# Designing a Nanobody Against a Spider Saxiphilin-Like Protein

A tyrosine follows two glycines in a loop of the saxiphilin-like protein of *Argiope bruennichi*, offering a binder an aromatic ring to rest against. The site also includes a helix, two phenylalanines and several basic side chains.

Target sequence: MVLLVSFAFGNAETKCQENRQKAQQSQNIGGYVPQCDANGNYTKLQCVGSAGQCFCVDPSTGKFIKRATTSEECD

Starting nanobody (VHH) sequence: QVQLVESGGGLVQAGGSLRLSCAASGSSIRDDLMGWYRQAPGKQRELVAAIFGNLEPIYADSVKGRFTLSRDNAKNTVYLQMNSLKPEDTAVYYCNVWDDGIYWGQGTQVTVSS

Computed backbone of the complex, before any changes:
């Protein structure tokens, strides 16, 4: 059934995806916009604005852990 | 459900200082991403400074060296110390917090006269 696409249609947004949408709607310059992976989890490296300020986060919660410049630092 | 109340805004001459406060209630902000943003009339709201849990704050280039963000976990409050103020700093200043969602305060007006 193509409406197995109801799987794709009916998938609830994750916490990361919801927060990303809210951040994008606010139109803030330089603000934090959550970065989510294909599964809807936070990517382990999060960056704030174009200034290159990046942090390791817990992928499931988005909780900030430490400053980092590369995702390998978050392993 | 976090409620944020900004205070400390006002009118100040260029070169002066102000200290903004953002008091949180309803939940601890100790481990949260908290930020200060500002919006001048007719402009997009922009990040001024942000603090991530116990990590060092980050600052927009336009305020580095003049503004200092700090947190008092006992009072569940963050502060923005603004020194060497310029007319270009005139804006409504908002704090926000990223908890289980995004929460914003009502804003406090800062006006810097030349």
């Amino acid at each position: 059934m193509v409406l197995l696409v109801s799987f794709a249609f009916g998938n609830a947004e994750t916490k990361c995806q919801e927060n990303r949408q809210k951040a994008q709607q606010s139109q803030n310059i330089g603000g934090y916009v959550p970065q989510c992976d294909a599964n809807g989890n936070y990517t382990k490296l999060q960056c704030v604005g174009s200034a290159g300020q990046c942090f390791c986060v817990d992928p499931s919660t988005g909780k900030f852990i430490k400053r980092a410049t590369t995702s390998e630092e978050c392993d | 459900q976090v409620q944020l109340v900004e205070s400390g805004g006002g009118l100040v001459q260029a070169g002066g200082s102000l200290r903004l406060s953002c008091a949180a209630s309803g939940s601890s902000i100790r481990d949260d991403l908290m930020g200060w943003y500002r919006q001048a009339p007719g402009k997009q709201r922009e990040l001024v400074a942000a603090i991530f849990g116990n990590l060092e704050p980050i600052y927009a280039d336009s305020v580095k060296g003049r503004f200092t963000l700090s947190r008092d976990n006992a009072k569940n409050t963050v502060y923005l110390q603004m020194n060497s103020l310029k007319p270009e700093d005139t804006a409504v200043y908002y704090c926000n917090v990223w908890d289980d969602g995004i929460y914003w305060g009502q804003g406090t007006q800062v006006t810097v006269s030349s």

Every complex here is a computed model, and every binding outcome is a prediction drawn from it. Residues are numbered sequentially along each chain, without an antibody scheme.

At the start, the binder's framework lies along the target loop from Gln27 to Gly31. Its variable loops reach further: CDR1 to target Tyr32 and Phe64, CDR2 to the region of target Phe55, and CDR3 to the helix and Tyr32. Each step is compared with the parent sequence, the best design so far.

## Step 1. D100E and I102F

In CDR3, Asp100 grazes target Lys15, and Ile102 rests against target Lys22. Mutating both leaves predicted binding essentially unchanged, and the parent sequence stays. Glu100 reaches target Lys63, and Phe102 meets target Asn19, Ala23, Tyr32 and Pro34. Lost packing at binder Leu33, Phe52 and Leu55 may offset these additions.

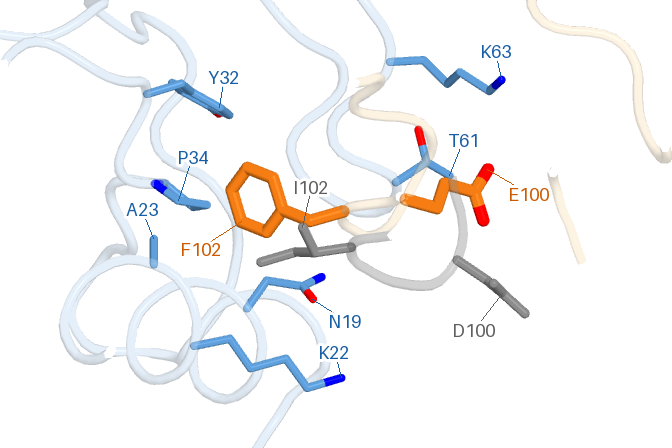
I102F and D100E near target Tyr32, Pro34 and Lys63, with old side chains gray, new ones orange and target residues blue. Dashes in these pictures mark polar contacts in a single prediction; only those that persist from model to model count as bonds in the text.

## Step 2. D32N, L55A and G101D

Asp32 in CDR1 has no stable partner, Leu55 in CDR2 contacts target Phe55 and Lys66, and Gly101 in CDR3 skims target Asn19. The three mutations bring a predicted gain and are carried forward. Asn32 hydrogen-bonds to target Lys63, Ala55 touches target Arg67, and Asp101 forms a salt bridge with target Lys22. Polar partners plausibly suit these lysines, although no single mutation can be credited.

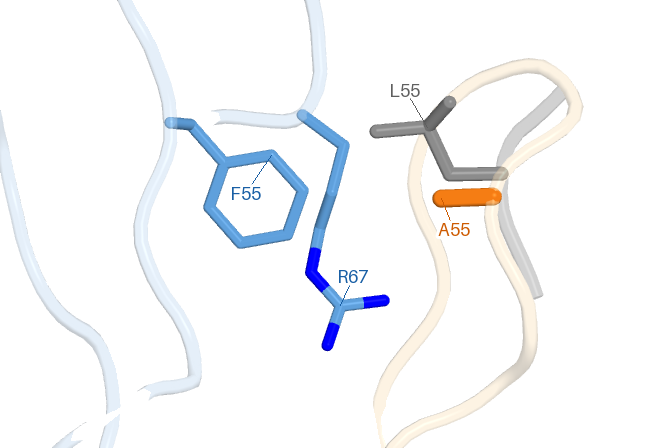
L55A beside target Phe55 and Arg67, with the old binder laid onto the new pose.

## Step 3. D100E

Binder Asp100 now hydrogen-bonds to target Asn19 through its backbone. The glutamate variant is a better predicted binder and becomes the parent sequence. Glu100 keeps that bond and also lies against target Thr61 and Lys63. Since the charge is unchanged, the benefit probably comes from the reach of an extra methylene group.

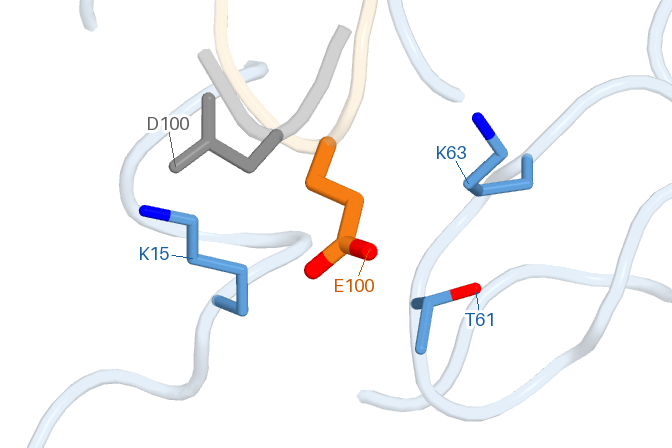
D100E with target Lys15, Thr61 and Lys63.

## Step 4. L33Y, P57G and D101E

Leu33 in CDR1 sits against target Tyr32 and Phe64, Pro57 in CDR2 brushes target Gln53, and Asp101 pairs with target Lys15 and Lys22. The result is a large predicted loss. Tyr33 only grazes target Val48 and Phe55, Gly57 hardly meets target Arg67, and Glu101 retains just the Lys15 bridge. Lost packing, lost charge pairing or a looser backbone could each contribute.

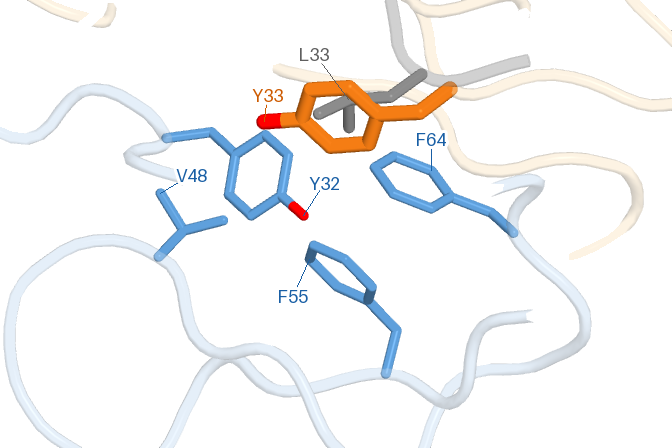
L33Y among target Tyr32, Val48, Phe55 and Phe64.

## Step 5. S28T and I102F

Neither Ser28 in CDR1 nor Ile102 holds a lasting target contact in the current parent sequence. The double mutant is superior by the score, and both mutations are kept. Binder Thr28 remains unengaged, whereas Phe102 spans target Asn19, Lys22, Ala23, Tyr32 and Pro34. A ring bridging helix and loop is the likely explanation, though it is not tested alone. The contacts do not settle why D100E and I102F together bring no gain in step 1.

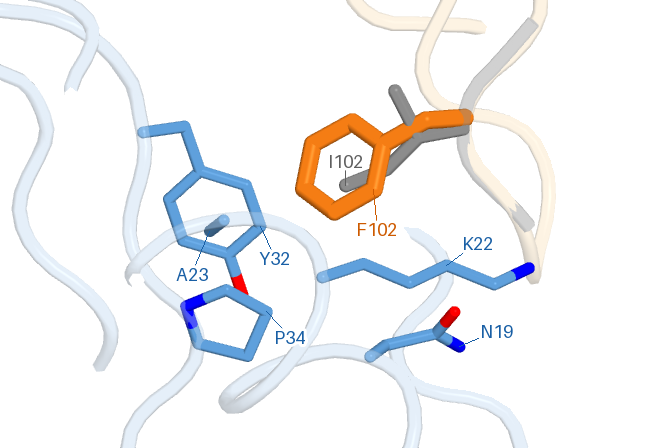
I102F with target Asn19, Lys22, Ala23, Tyr32 and Pro34.

## Step 6. W98S

Trp98 in CDR3 contacts target Asn19, Tyr32, Pro34, Tyr42, Gly62 and Phe64, and hydrogen-bonds to the Gly62 backbone. With serine here, the design is a far poorer predicted binder. Ser98 scarcely reaches target Tyr32, and binder Asp99 and Glu100 lose hold of target Lys63. The indole appears both to fill a broad hydrophobic space and to position its neighbors.

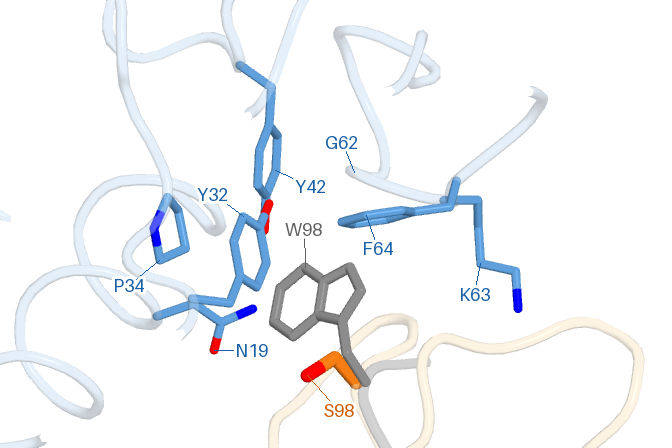
W98S with target Tyr32, Pro34, Tyr42, Gly62 and Phe64.

## Step 7. E56N and D99T

Glu56 in CDR2 lightly touches target Gln53, while Asp99 forms a salt bridge with target Lys63. Replacing both acids causes a large predicted loss. The Asn56 backbone bonds to target Arg67, but Thr99 cannot form the salt bridge, and binder Asn32 also releases Lys63. Disrupting this network, or removing negative charge opposite a basic surface, may be responsible.

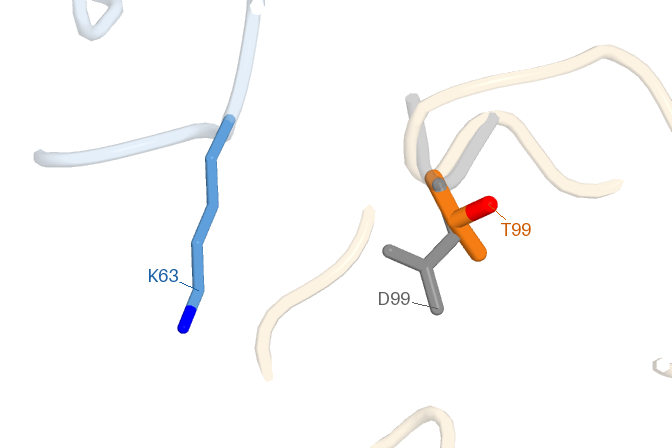
D99T beside target Lys63.

## Step 8. N32L and I58V

Binder Asn32 bonds to target Lys63, and Ile58 in CDR2 lies on target Val48 and Gln53. This variant is markedly inferior by the score. Leu32 finds no steady partner, and Val58 trades target Val48 for Ala51. Leucine's side chain cannot hydrogen-bond and valine is shorter than isoleucine, so either mutation could be costly.

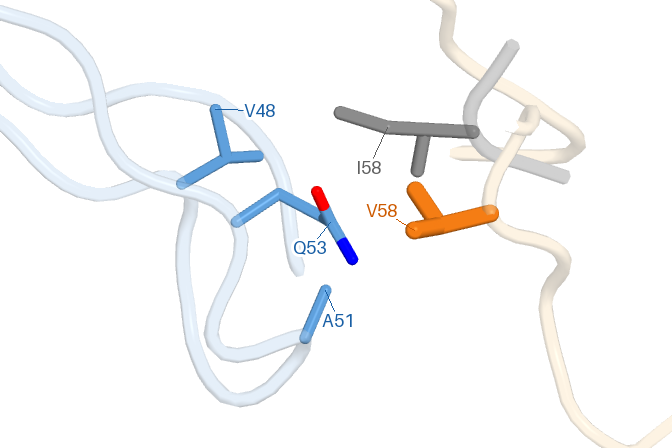
I58V with target Val48, Ala51 and Gln53.

## Step 9. L33G and I58L

Binder Leu33 contacts target Tyr32 and Phe64, and Ile58 contacts target Val48 and Gln53. A large predicted loss follows their mutation. Leu58 keeps the same partners, but Gly33 has none, and binder Phe52, Ala55 and Trp98 each shed some packing. A gap beside the target's rings is the likelier cause, though the mutations are not separated.

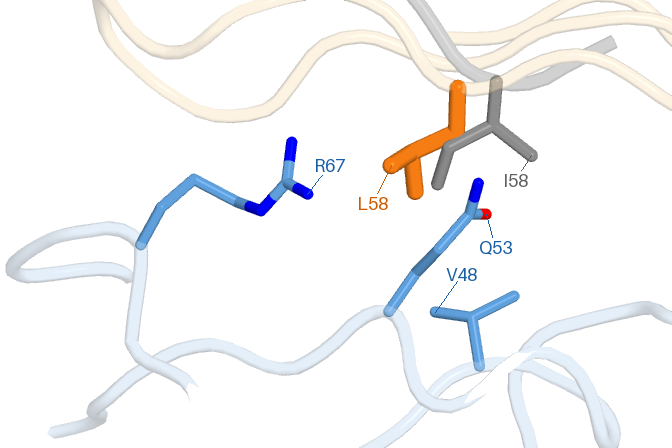
I58L with target Val48, Gln53 and Arg67.

## Step 10. F52A

Phe52 in CDR2 nestles against target Phe55, Phe64 and Ile65. Trimming it to alanine gives a much poorer predicted binder. Ala52 touches only target Phe64, which loses contact with binder Leu33 and Trp98. The ring seems to organize a hydrophobic cluster shared by all three CDRs.

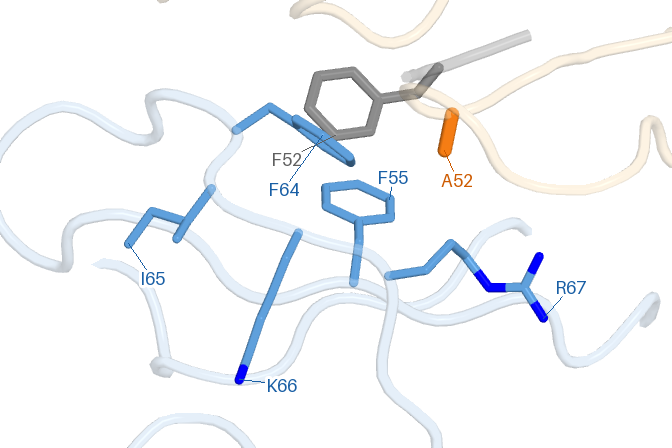
F52A facing target Phe55, Phe64 and Ile65.

## Step 11. N32Y, A55G and F102D

Binder Asn32 bonds to target Lys63, Ala55 touches target Phe55 and Arg67, and Phe102 spans the target's helix and loop. By the score, the triple mutant is far inferior. Binder Tyr32 and Asp102 make no stable contacts, and Gly55 merely brushes Arg67. Several regions are disturbed at once, so the cost cannot be assigned to one.

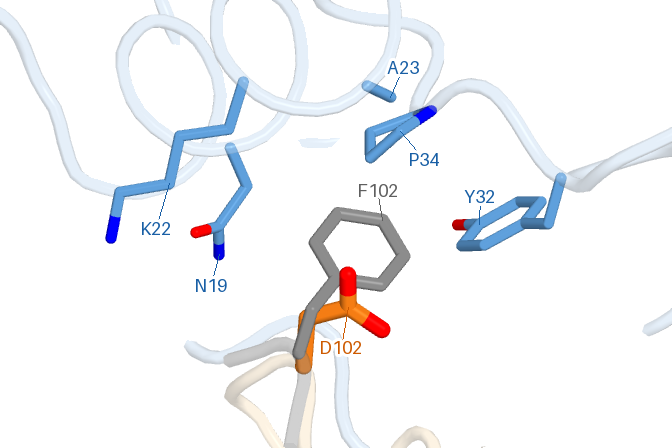
F102D with target Asn19, Lys22, Ala23, Tyr32 and Pro34.

## Step 12. F102D

Binder Phe102, which covers target Asn19, Lys22, Ala23, Tyr32 and Pro34, now changes alone. The outcome is a predicted loss. Asp102 finds no partner despite the nearby lysine, suggesting that this spot needs nonpolar bulk. The loss is smaller than in step 11, implying that the other mutations there add harm.

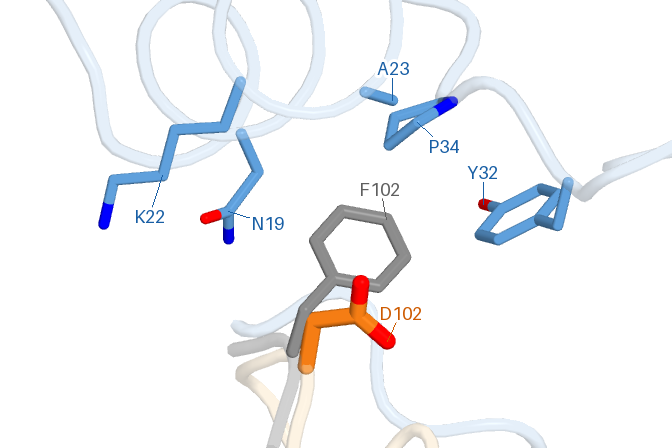
F102D alone, near target Lys22, Tyr32 and Pro34.

## Step 13. N32Y and F52W

Binder Asn32 engages target Lys63, while Phe52 meets target Phe55, Phe64 and Ile65. Enlarging both produces a large predicted loss. Binder Tyr32 touches Lys63 without a hydrogen bond, and Trp52 gains target Tyr32 and Val48 but leaves Ile65. Binder Trp98 loses its hydrogen bond and Asp99 its salt bridge, perhaps because the added bulk displaces CDR3.

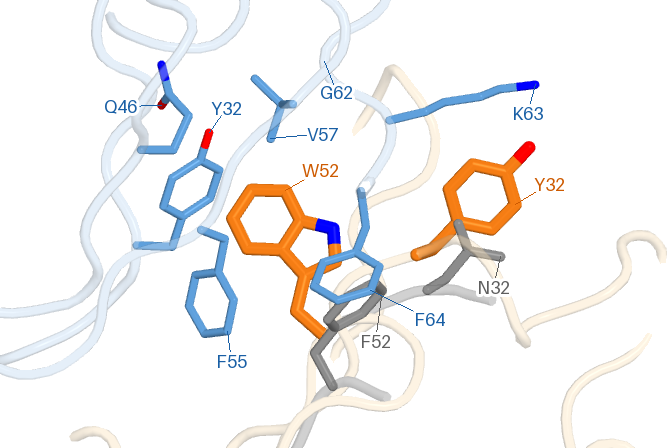
F52W and N32Y with target Tyr32, Phe55, Lys63 and Phe64.

## Step 14. F52L and E100Y

Binder Phe52 rests on target Phe55, Phe64 and Ile65, and the Glu100 side chain on target Thr61 and Lys63. The mutant is a far poorer predicted binder. Leu52 keeps both phenylalanines but misses Ile65. Tyr100 preserves the backbone bond to target Asn19 but exchanges Lys63 for target Lys15. Losing either the ring at 52 or the acid at 100 may matter.

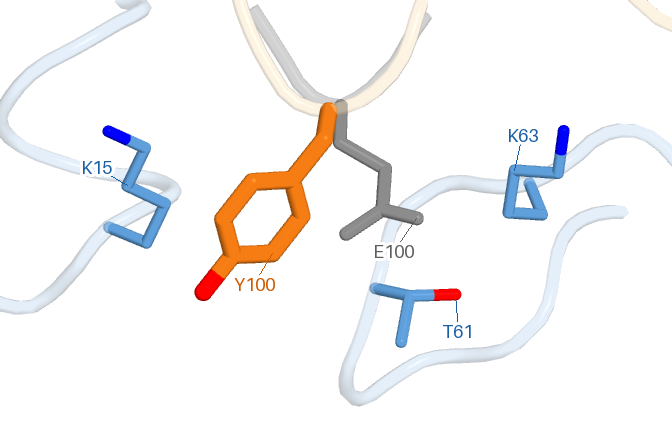
E100Y with target Lys15, Thr61 and Lys63.

## Step 15. A55V, I58W and F102M

Binder Ala55 adjoins target Phe55 and Arg67, Ile58 meets target Val48 and Gln53, and Phe102 links helix and loop. The combination is inferior by the score. Val55 loses target Phe55, Trp58 swaps target Val48 for Ala51, and Met102 retains only target Lys22. All three remain hydrophobic, which suggests that shape also counts.

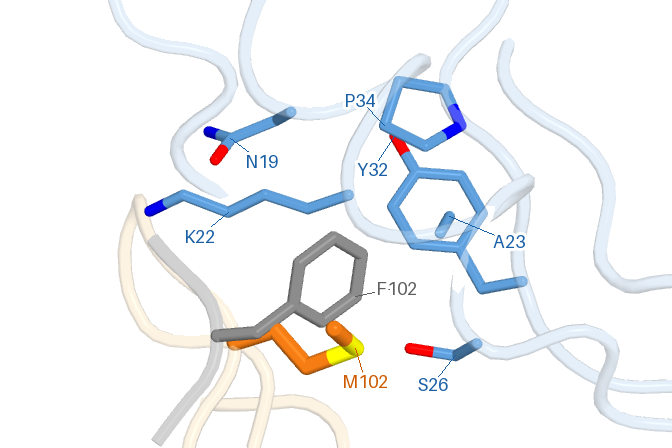
F102M near target Lys22, Ala23, Tyr32 and Pro34.

## Step 16. F52W, D99W and F102K

Binder Phe52 occupies the patch around target Phe64, Asp99 pairs with target Lys63, and Phe102 lies against the helix and target Tyr32. Here the predicted loss is large. The binder shifts on the target: Trp52 and Trp99 both touch target Tyr32, Lys102 is unengaged, and the Asn32 and Asp99 links to Lys63 vanish. Crowding and added positive charge are both plausible causes.

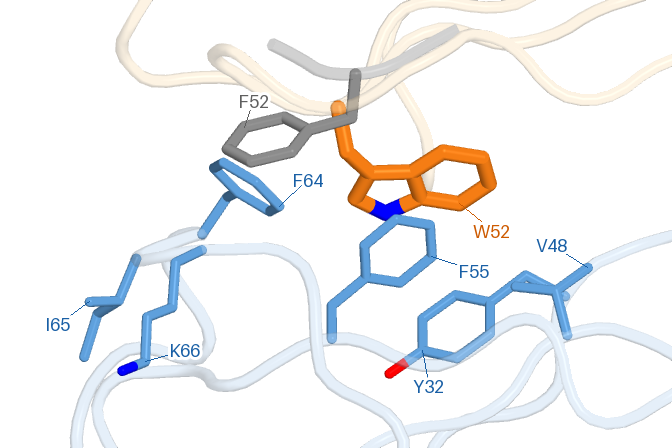
F52W among target Tyr32, Val48, Phe55 and Phe64.

## Step 17. F52R and F102I

Two binder rings are replaced: Phe52, on target Phe55, Phe64 and Ile65, and Phe102, on the helix and target Tyr32 and Pro34. A much poorer predicted binder results. Arg52 bonds to the backbone of target Cys54 but keeps only Phe55 of the former partners, and Ile102 reaches just target Lys22. The new bond apparently cannot repay the lost aromatic packing.

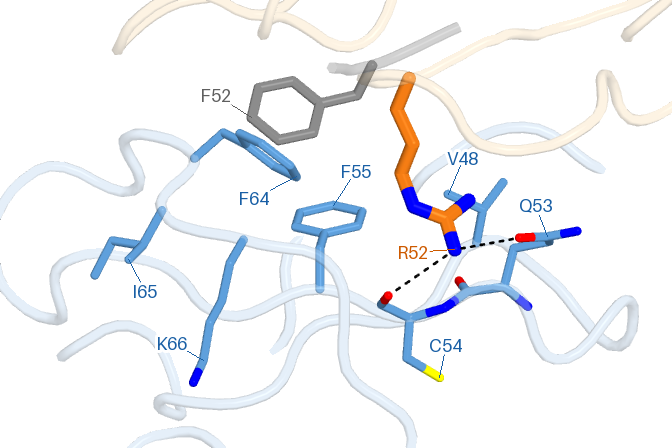
F52R with target Cys54, Phe55, Phe64 and Ile65.

## What the target wants from a binder

The best design is the parent sequence established in step 5, carrying S28T, D32N, L55A, D100E, G101D and I102F. It is a far better predicted binder than the start, and its interface is modeled with confidence.

Final sequence: QVQLVESGGGLVQAGGSLRLSCAASGSTIRDNLMGWYRQAPGKQRELVAAIFGNAEPIYADSVKGRFTLSRDNAKNTVYLQMNSLKPEDTAVYYCNVWDEDFYWGQGTQVTVSS

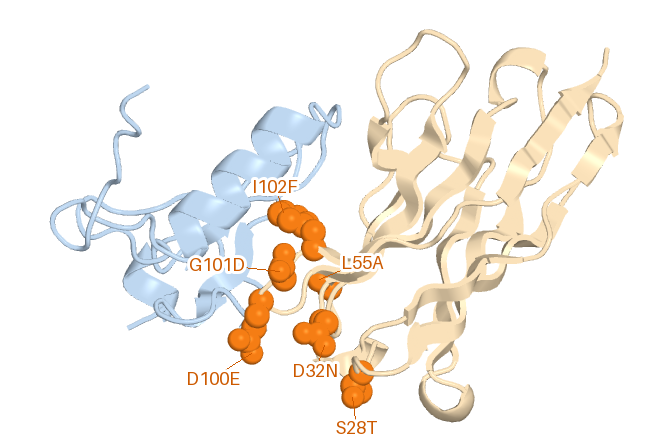
The whole final complex, with the target pale blue, the binder pale orange and side chains that differ from the start as orange spheres.

The predictions favor three aromatic anchors on the binder, each supported by a single mutation: Trp98 among target Tyr32, Pro34, Tyr42 and Phe64; Phe52 on target Phe55, Phe64 and Ile65; and Phe102 between the helix and target Tyr32. Binder Leu33, Ala55 and Ile58 supply the surrounding nonpolar fit, while framework Arg45 and Leu47 form backbone hydrogen bonds with target Ile29.

Around this core, the models favor polar and acidic partners for the target's lysines: binder Asn32, Asp99 and Glu100 at Lys63, and Asp101 at Lys22. Of these supporting positions, only 100 is tested alone, and there the longer acid is preferred.

The predictions argue against shrinking the anchors, placing charge at binder positions 52 or 102, or breaking the network around target Lys63. Extra bulk at binder positions 32, 33, 52 and 58 appears only in combinations with predicted losses. What they favor is a closely fitted aromatic center with an acidic rim.